The target is the ribosomal silencing factor RsfS from Pseudomonadota, a protein that binds the large ribosomal subunit and blocks its joining with the small one. The site addressed here by a nanobody (VHH) spans helices near the target's C-terminus and adjoining strands and loops.

Target sequence: MATAETLRDLAISVLDEHKALDIKSIDVRKQTDITDYLIIASGTSDRHLRALADAVMACMREEGVKPIGKEGLTVGDWALVDLGDVVVHVMRPEVRDFYQLERLWGELPQLRGQNEGR

Starting nanobody: QVQLVESGGGLVQPGGSLRLSCVASGFTSSPDLVVAMGWFRQAPGKEREGLSRIEIDGDGTTSYSDSVKGRFTISRDNAKNTVYLQMNSLKPEDTAVYYCARLEYDVSTLGPFLYWGQGTQVTVSS

Folding the sequences together gives this model.
């Protein structure tokens, strides 16, 4: 089985290959038990966001990883690809600045504390 | 049925002020949701620009884009489910449709939900 770190590194490589901007990885294992890593990246258009999400999905299927789902494409502002141990967010830059996910996760250390067992 | 309704737009001369309001209705609170609201704008022929954000939960942390920092102030009145944007020292380049936005981030699914109002026109012209 691919480790969470292997999935993280593979997703980052695919995003970079498809020209995603400002790719960041966040270790969230201390904040939640739903996933191990978040990957945040930006795309330049609605079409680019869709292409990035589709590329991540296609790559993971080739590696034998079944993505759990993807969301957000119909609005065109972001896409989410759920790989289980890794969750990928691709967003337009202005929406990403609004979300401030890195700061949000720094402020949410125990919202999922009822699931502490990991 | 969730809804965001902006008001307070209009015509103002350069150097003037306007106060925008955004009333949120129909939204359900949850301990799993982290909620922020804020403002975007879009001028003809330009890309949508984020202006300001305020956390609805917690201590009400705010942030501003460089283009409006020092001139615009975001605030909230949670009892009225309302967020305000006080716009001072308005310039012609501030002319745009202003949109209220609400982000609900569900920490149990790791997915954001983004909601938009219909927009209010602000025109700065002599």
């Amino acid at each position: 089985m691919a480790t969470a770190e292997t999935l993280r590194d593979l997703a980052i490589s695919v995003l970079d290959e498809h020209k995603a901007l400002d790719i960041k990885s966040i270790d969230v294992r201390k904040q939640t038990d739903i996933t191990d890593y978040l990957i945040i990246a930006s795309g330049t258009s609605d079409r680019h966001l869709r292409a990035l999400a589709d590329a991540v999905m296609a790559c993971m299927r080739e590696e034998g990883v079944k993505p759990i789902g993807k969301e957000g494409l119909t609005v065109g502002d972001w896409a989410l690809v759920d790989l289980g141990d890794v969750v990928v967010h691709v967003m337009r830059p202005e929406v990403r600045d609004f979300y401030q996910l890195e700061r949000l996760w720094g402020e949410l250390p125990q919202l999922r504390g009822q699931n502490e067992g990991r | 049925q969730v809804q965001l309704v902006e008001s307070g737009g209009g015509l103002v001369q350069p150097g003037g002020s306007l106060r925008l309001s955004c009333v949120a209705s129909g939204f359900t609170s949850s301990p799993d949701l982290v909620v922020a609201m804020g403002w975007f704008r879009q001028a003809p022929g330009k890309e949508r620009e984020g202006l300001s954000r305020i956390e609805i939960d917690g201590d009400g942390t705010t942030s501003y884009s460089d283009s409006v920092k020092g001139r615009f102030t975001i605030s909230r009145d949670n009892a009225k489910n309302t967020v305000y944007l006080q716009m001072n020292s308005l310039k012609p380049e501030d002319t745009a449709v202003y949109y209220c936005a609400r982000l609900e981030y569900d920490v149990s699914t790791l997915g954001p939900f983004l909601y938009w109002g219909q927009g209010t026109q602000v025109t700065v012209s002599s």

Residues are numbered sequentially along each chain, not by an antibody scheme. All structures and binding changes are computational predictions rather than observations. Each variant is made from, and compared with, the best design so far, called the incumbent.

V107Q alters a CDR3 valine that grazes target Ile34 and Leu108. Predicted affinity falls. No reliable pose emerges, but a polar amide may suit these aliphatic neighbours poorly.

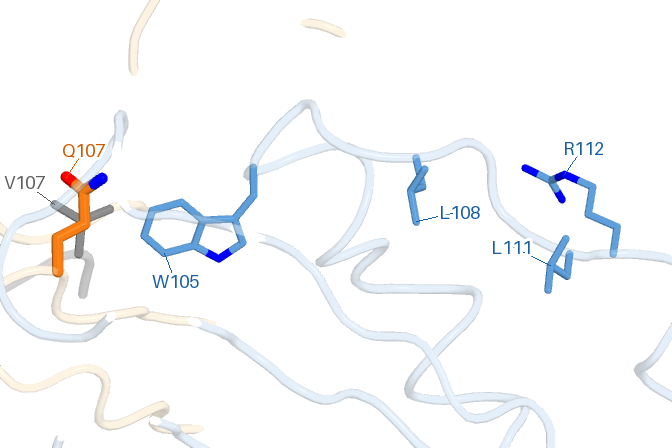
V107Q, with the old side chain in gray, the new one in orange, and target Trp105, Leu108, Leu111 and Arg112 in blue. Throughout, dashed lines are the polar contacts of just the one model drawn; only those that persist from model to model count as bonds in the text.

V107D+L110H changes the same valine along with CDR3 Leu110, which rests against target Ile34, Thr35, Val87 and Trp105. The pair is predicted to impair binding. Its placement is uncertain; both mutations bring polarity to a largely hydrophobic patch, and either could be responsible.

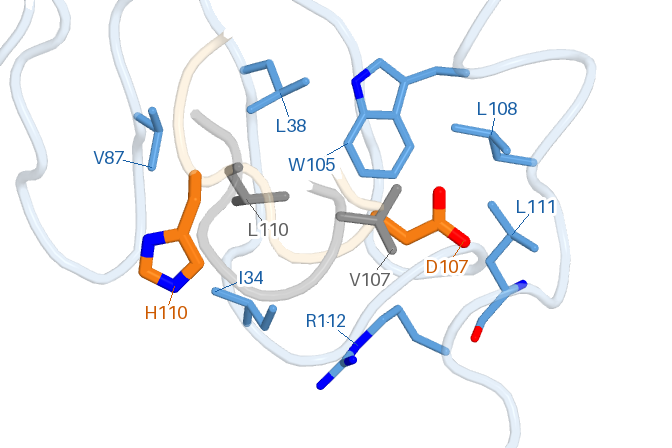
V107D+L110H laid onto the incumbent's pose, with target Ile34, Val87, Trp105 and Leu108.

R53A truncates a CDR2 arginine that lies against target Phe98 and hydrogen-bonds to its backbone, close to the like-charged target Arg103. By the model, this variant is less likely to bind. There is no dependable pose, but the lost contacts presumably outweigh any relief from repulsion.

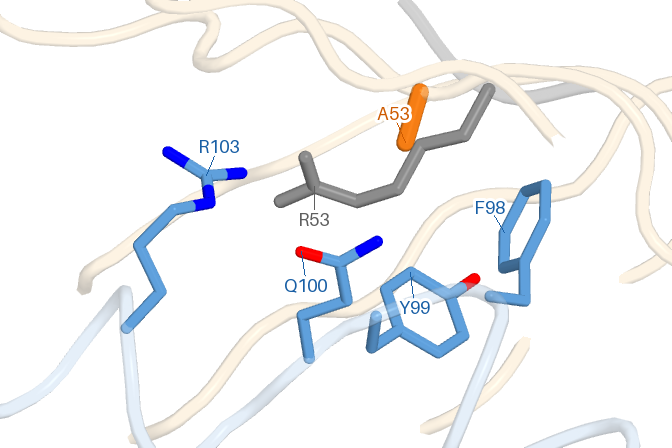
R53A with target Phe98, Tyr99, Gln100 and Arg103.

D32M replaces a CDR1 aspartate that has no persistent target contact. The mutation is predicted to be tolerated without benefit, so the incumbent stands. Methionine likewise finds no partner. Binder Ser63 loses its hydrogen bond to target Gln100, and binder Leu103 its contact with target Phe98, at no apparent net cost.

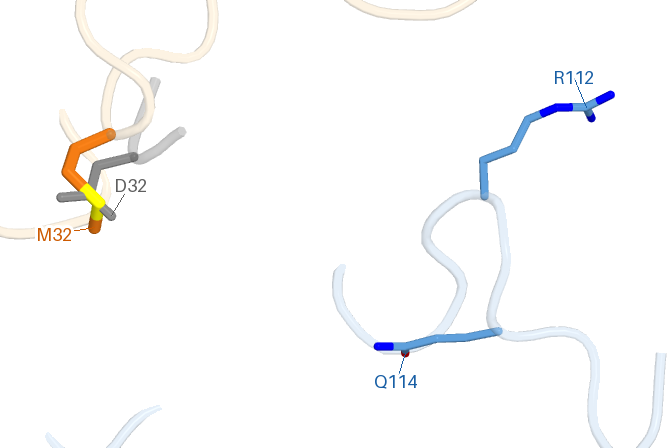
D32M with target Arg112 and Gln114.

Y105R removes a CDR3 tyrosine that nestles among target Leu101, Leu104 and Trp105 and hydrogen-bonds to the tryptophan. It is predicted to destabilize the complex. The new contacts are unresolved, though a charge is probably unwelcome among these hydrophobic residues.

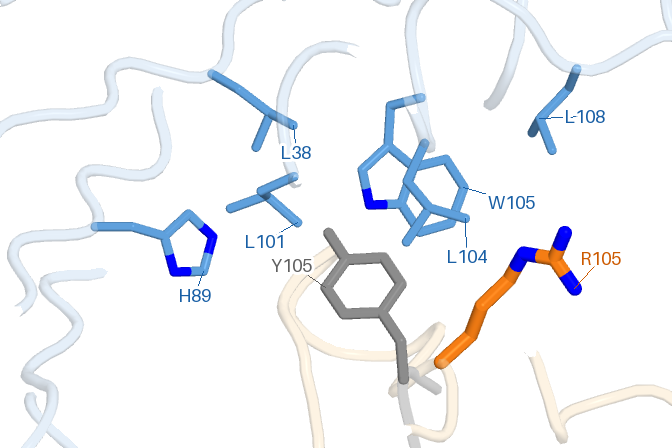
Y105R with target His89, Leu101, Leu104 and Trp105.

Y105Q puts a neutral amide in place of the same tyrosine. Predicted affinity falls here too, again without a credible pose. This suggests that losing the ring matters even when no charge is introduced.

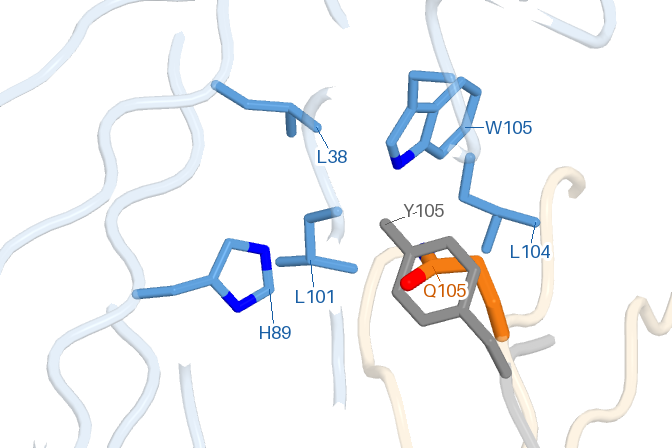
Y105Q with target His89, Leu101, Leu104 and Trp105.

L103A shortens a CDR3 leucine that contacts target Phe98 and Tyr99. It is predicted to improve binding greatly and becomes the incumbent. Alanine still touches both residues, while binder Arg53 gains a hydrogen bond to the target Tyr99 backbone and the backbone of binder Phe113 also bonds to that tyrosine. The smaller side chain probably lets the surfaces settle closer together.

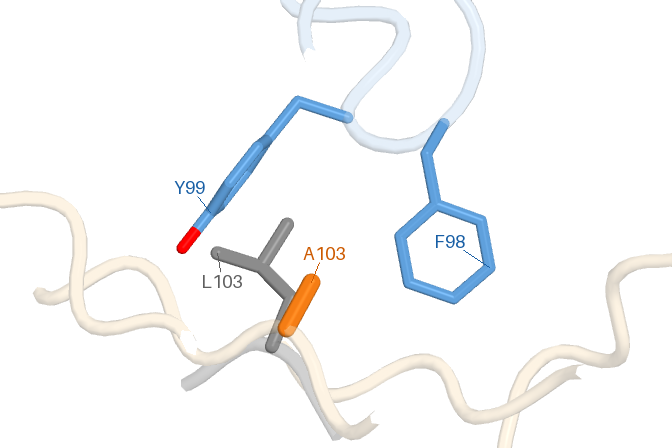
L103A with target Phe98 and Tyr99.

E55Q+F113Y changes CDR2 Glu55, which forms a salt bridge with target Arg103, and CDR3 Phe113, whose backbone bonds to target Tyr99. Predicted affinity is essentially unchanged, and the pair is not kept. Binder Tyr113 retains the backbone bond, whereas Gln55 has no lasting contact. The mutations may each be neutral, or they may cancel.

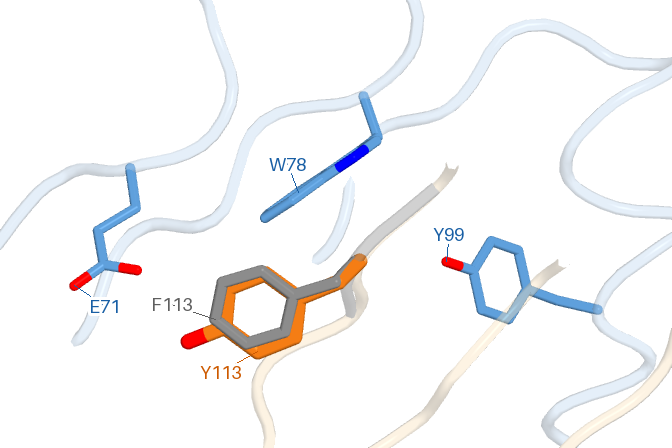
F113Y with target Glu71, Trp78 and Tyr99.

L114R replaces a CDR3 leucine that sits against target Asp77, Val95 and Phe98 and bonds through its backbone to target Tyr99. The mutation is predicted to be severely damaging. No trustworthy pose results; a long, charged side chain probably fits this mostly nonpolar spot badly, despite the nearby aspartate.

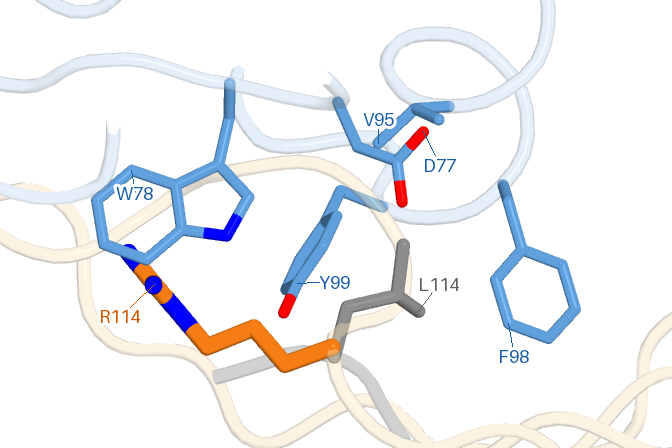
L114R laid onto the incumbent's pose, with target Asp77, Val95, Phe98 and Tyr99.

F113Y alone adds a hydroxyl to the CDR3 phenylalanine whose main chain bonds to target Tyr99. Predicted affinity rises, and the mutation joins L103A in the incumbent. The contacts are unchanged and do not explain the gain. The comparison does suggest that E55Q offset this benefit earlier, plausibly by removing the salt bridge.

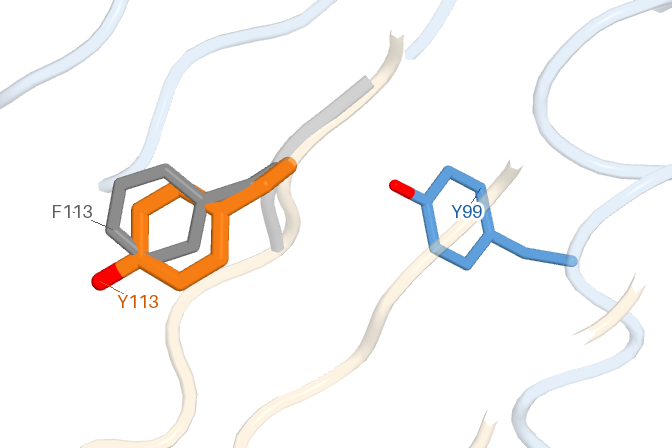
F113Y with target Tyr99.

R102T+Y105R alters CDR3 Arg102, which only brushes target Phe98, and CDR3 Tyr105. That tyrosine now hydrogen-bonds to target His89 and Trp105 and lies against target Tyr99, Leu101, Leu104 and Trp105. By the model, the variant is far less likely to bind. Binder Thr102 remains marginal, and Arg105 merely skims target Tyr99 and Trp105. Binder Val35 replaces Val34 against target Leu104, and binder Leu110 loses target Val87. Loss of the tyrosine is the likelier cause, given Y105R alone, although R102T may contribute.

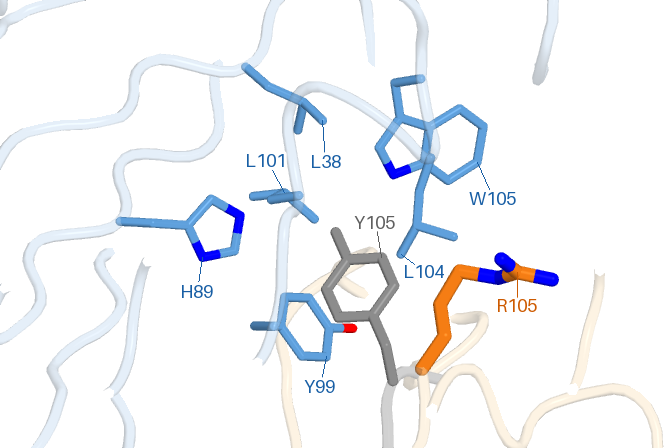
Y105R with target His89, Tyr99, Leu101, Leu104 and Trp105.

R53S shortens the CDR2 arginine, which now bonds to the backbones of target Phe98 and Tyr99 and leans on target Phe98 and Gln100. Predicted affinity falls sharply. Serine keeps only the packing against the phenylalanine and, like alanine, appears too short to reach the target backbone.

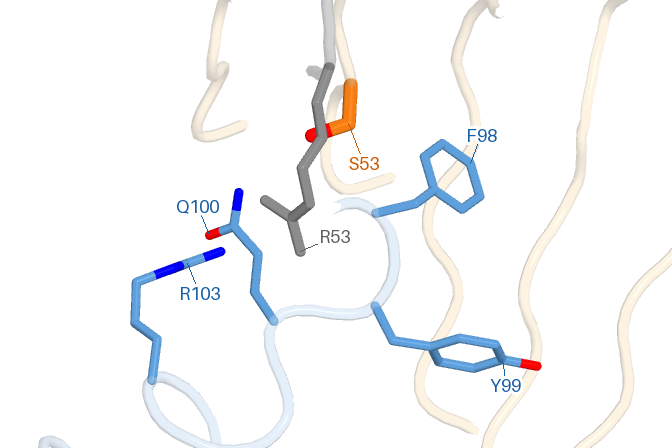
R53S with target Phe98, Tyr99, Gln100 and Arg103.

A101I enlarges a CDR3 alanine in contact with target Phe98. It is predicted to destabilize the complex strongly. Isoleucine still meets the phenylalanine, but binder Leu114 no longer does, suggesting that the extra bulk disrupts a close fit.

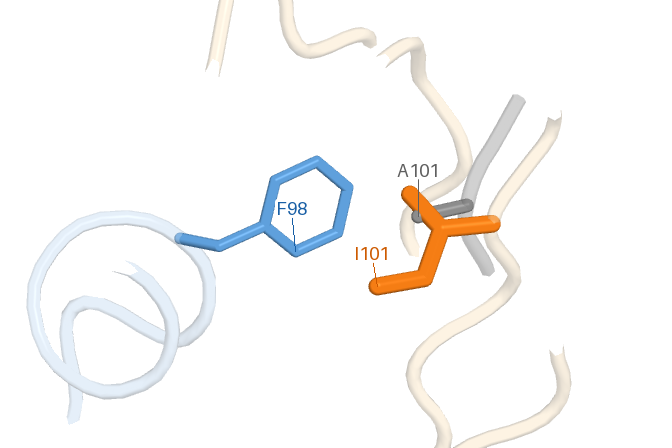
A101I with target Phe98.

A101M+R102F changes that alanine and the adjacent arginine, which is in only glancing contact with target Phe98. The pair is predicted to impair binding severely. Binder Met101 touches the phenylalanine, while Phe102 has no steady partner. Binder Leu114, Arg53 and Pro112 lose their packing against target Phe98, Gln100 and Met91, respectively. Crowding at binder position 101 would fit both this result and A101I, although the contribution of R102F is unknown.

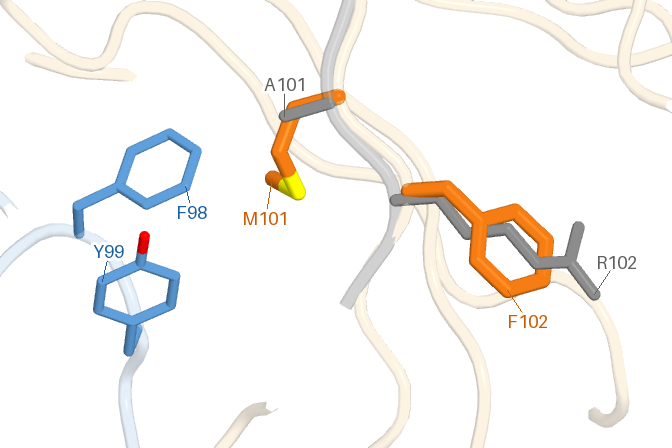
A101M+R102F, with the old binder laid onto the new pose and target Phe98 and Tyr99 drawn.

S108N modifies a CDR3 serine that lightly touches target Ile34. Predicted affinity falls. Asparagine makes the same faint contact, so the contacts offer no explanation.

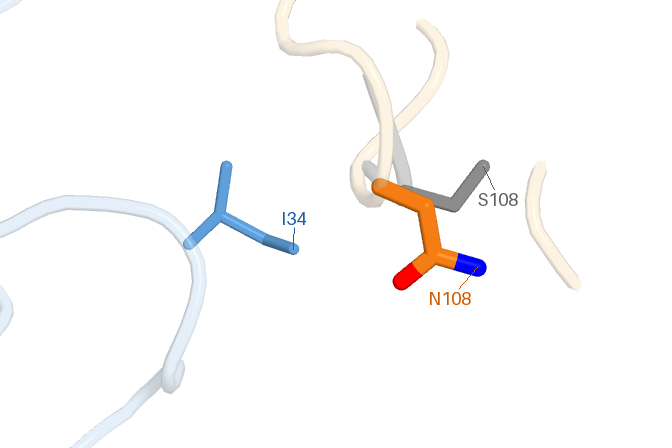
S108N with target Ile34.

V34I+Y105A enlarges CDR1 Val34, which contacts target Leu104, and removes the CDR3 tyrosine ring from among target His89, Tyr99, Leu101, Leu104 and Trp105. The combination is predicted to be highly damaging and cannot be placed reliably. The missing ring is the probable cause, as with the other tyrosine replacements, but V34I is not tested separately.

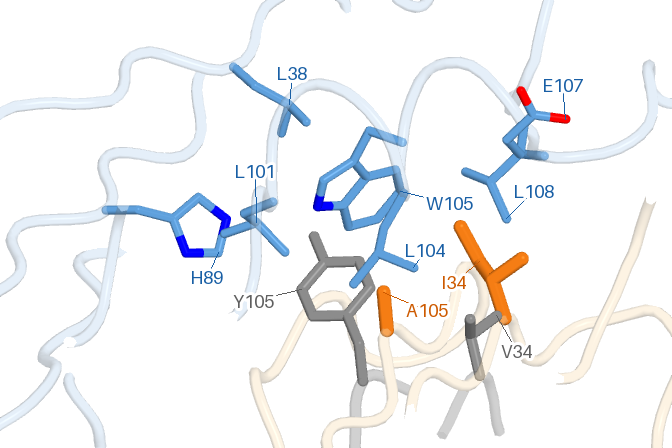
V34I+Y105A with target His89, Leu101, Leu104 and Trp105.

V107I+G111R changes CDR3 Val107, now resting on target Leu108, and CDR3 Gly111, which scarcely reaches target Leu80. The pair is predicted to stabilize the complex, and both mutations enter the incumbent. Binder Arg111 lies along target Glu71 and Leu80 and forms salt bridges with target Glu71 and Asp82, while binder Ile107 grazes target Ile34, Leu104, Trp105 and Leu108. Packing against target His89 passes from binder Pro112 to Tyr105. The salt bridges plausibly explain the gain, though neither mutation is isolated.

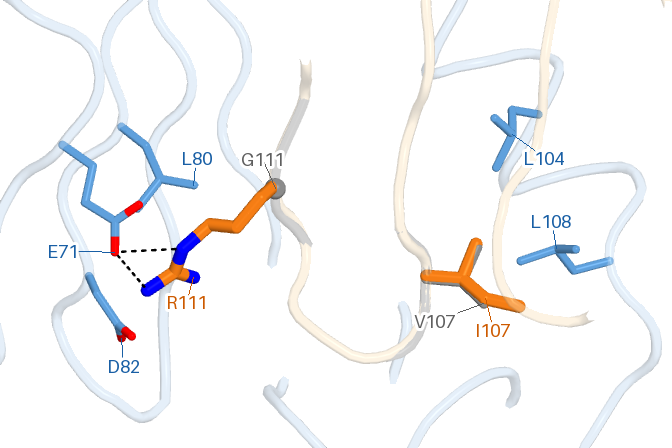
V107I+G111R with target Glu71, Leu80, Asp82, Leu104 and Leu108.

L114I shifts the branch point of the CDR3 leucine, currently against target Asp77, Val95, Phe98 and Tyr99. Predicted affinity stays about level, and the incumbent is retained. Isoleucine gives up the phenylalanine contact, but its backbone bonds to target Tyr99, and the binder Pro112 backbone gains bonds to target Trp78 and Tyr99. These changes may roughly balance.

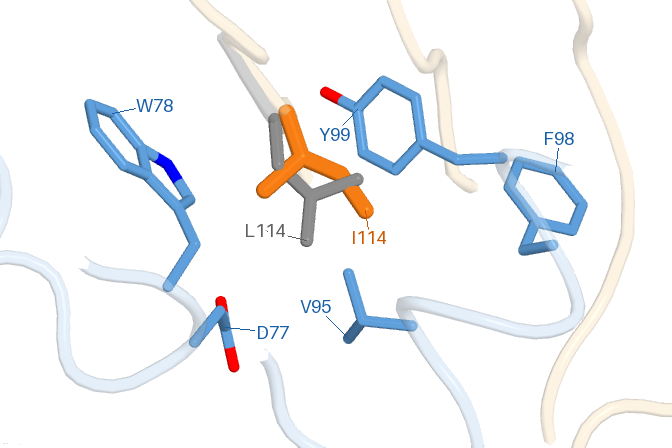
L114I with target Asp77, Trp78, Val95, Phe98 and Tyr99.

The best design overall carries L103A+V107I+G111R+F113Y. By the model it is far more likely to bind than the starting nanobody, and its interface is predicted with confidence.

Final sequence: QVQLVESGGGLVQPGGSLRLSCVASGFTSSPDLVVAMGWFRQAPGKEREGLSRIEIDGDGTTSYSDSVKGRFTISRDNAKNTVYLQMNSLKPEDTAVYYCARAEYDISTLRPYLYWGQGTQVTVSS

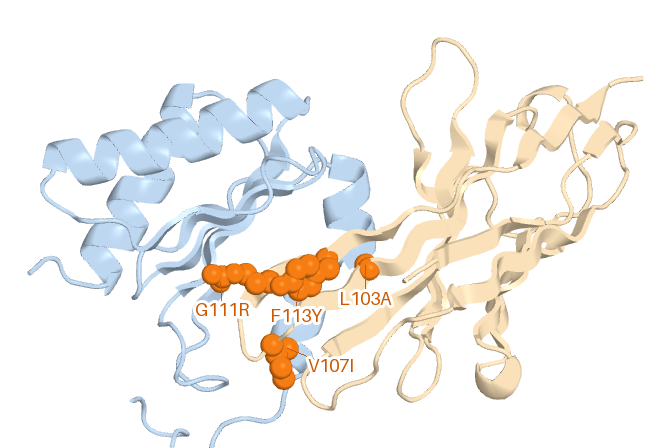
The whole final complex, with the target in pale blue, the binder in pale orange and side chains that differ from the start as orange spheres.

For this target, the predictions favor a close fit around its Phe98 and Tyr99. On the binder, that means alanines at 101 and 103, leucine or isoleucine at 114, and an arginine at 53 that reaches the target backbone. The hydrophobic surface around target Trp105 favors binder Tyr105, which offers both a ring and a hydroxyl, with aliphatic residues at binder position 107 and probably 110. Tyrosine is preferred to phenylalanine at binder position 113, and serine to asparagine at 108, for reasons the contacts do not reveal.

Around this core, the predictions appear to favor complementary charges: binder Arg111 facing target Glu71 and Asp82, and binder Glu55 facing target Arg103, although both are mutated only in pairs. Framework Phe40, Arg48, Ser63 and Trp116 also contribute to the modelled interface, as does CDR3 Pro112, but none is varied. The binder changes to avoid are added bulk at 101 or 103, a short side chain at 53, loss of the tyrosine at 105, a polar residue at 107 and a positive charge at 114.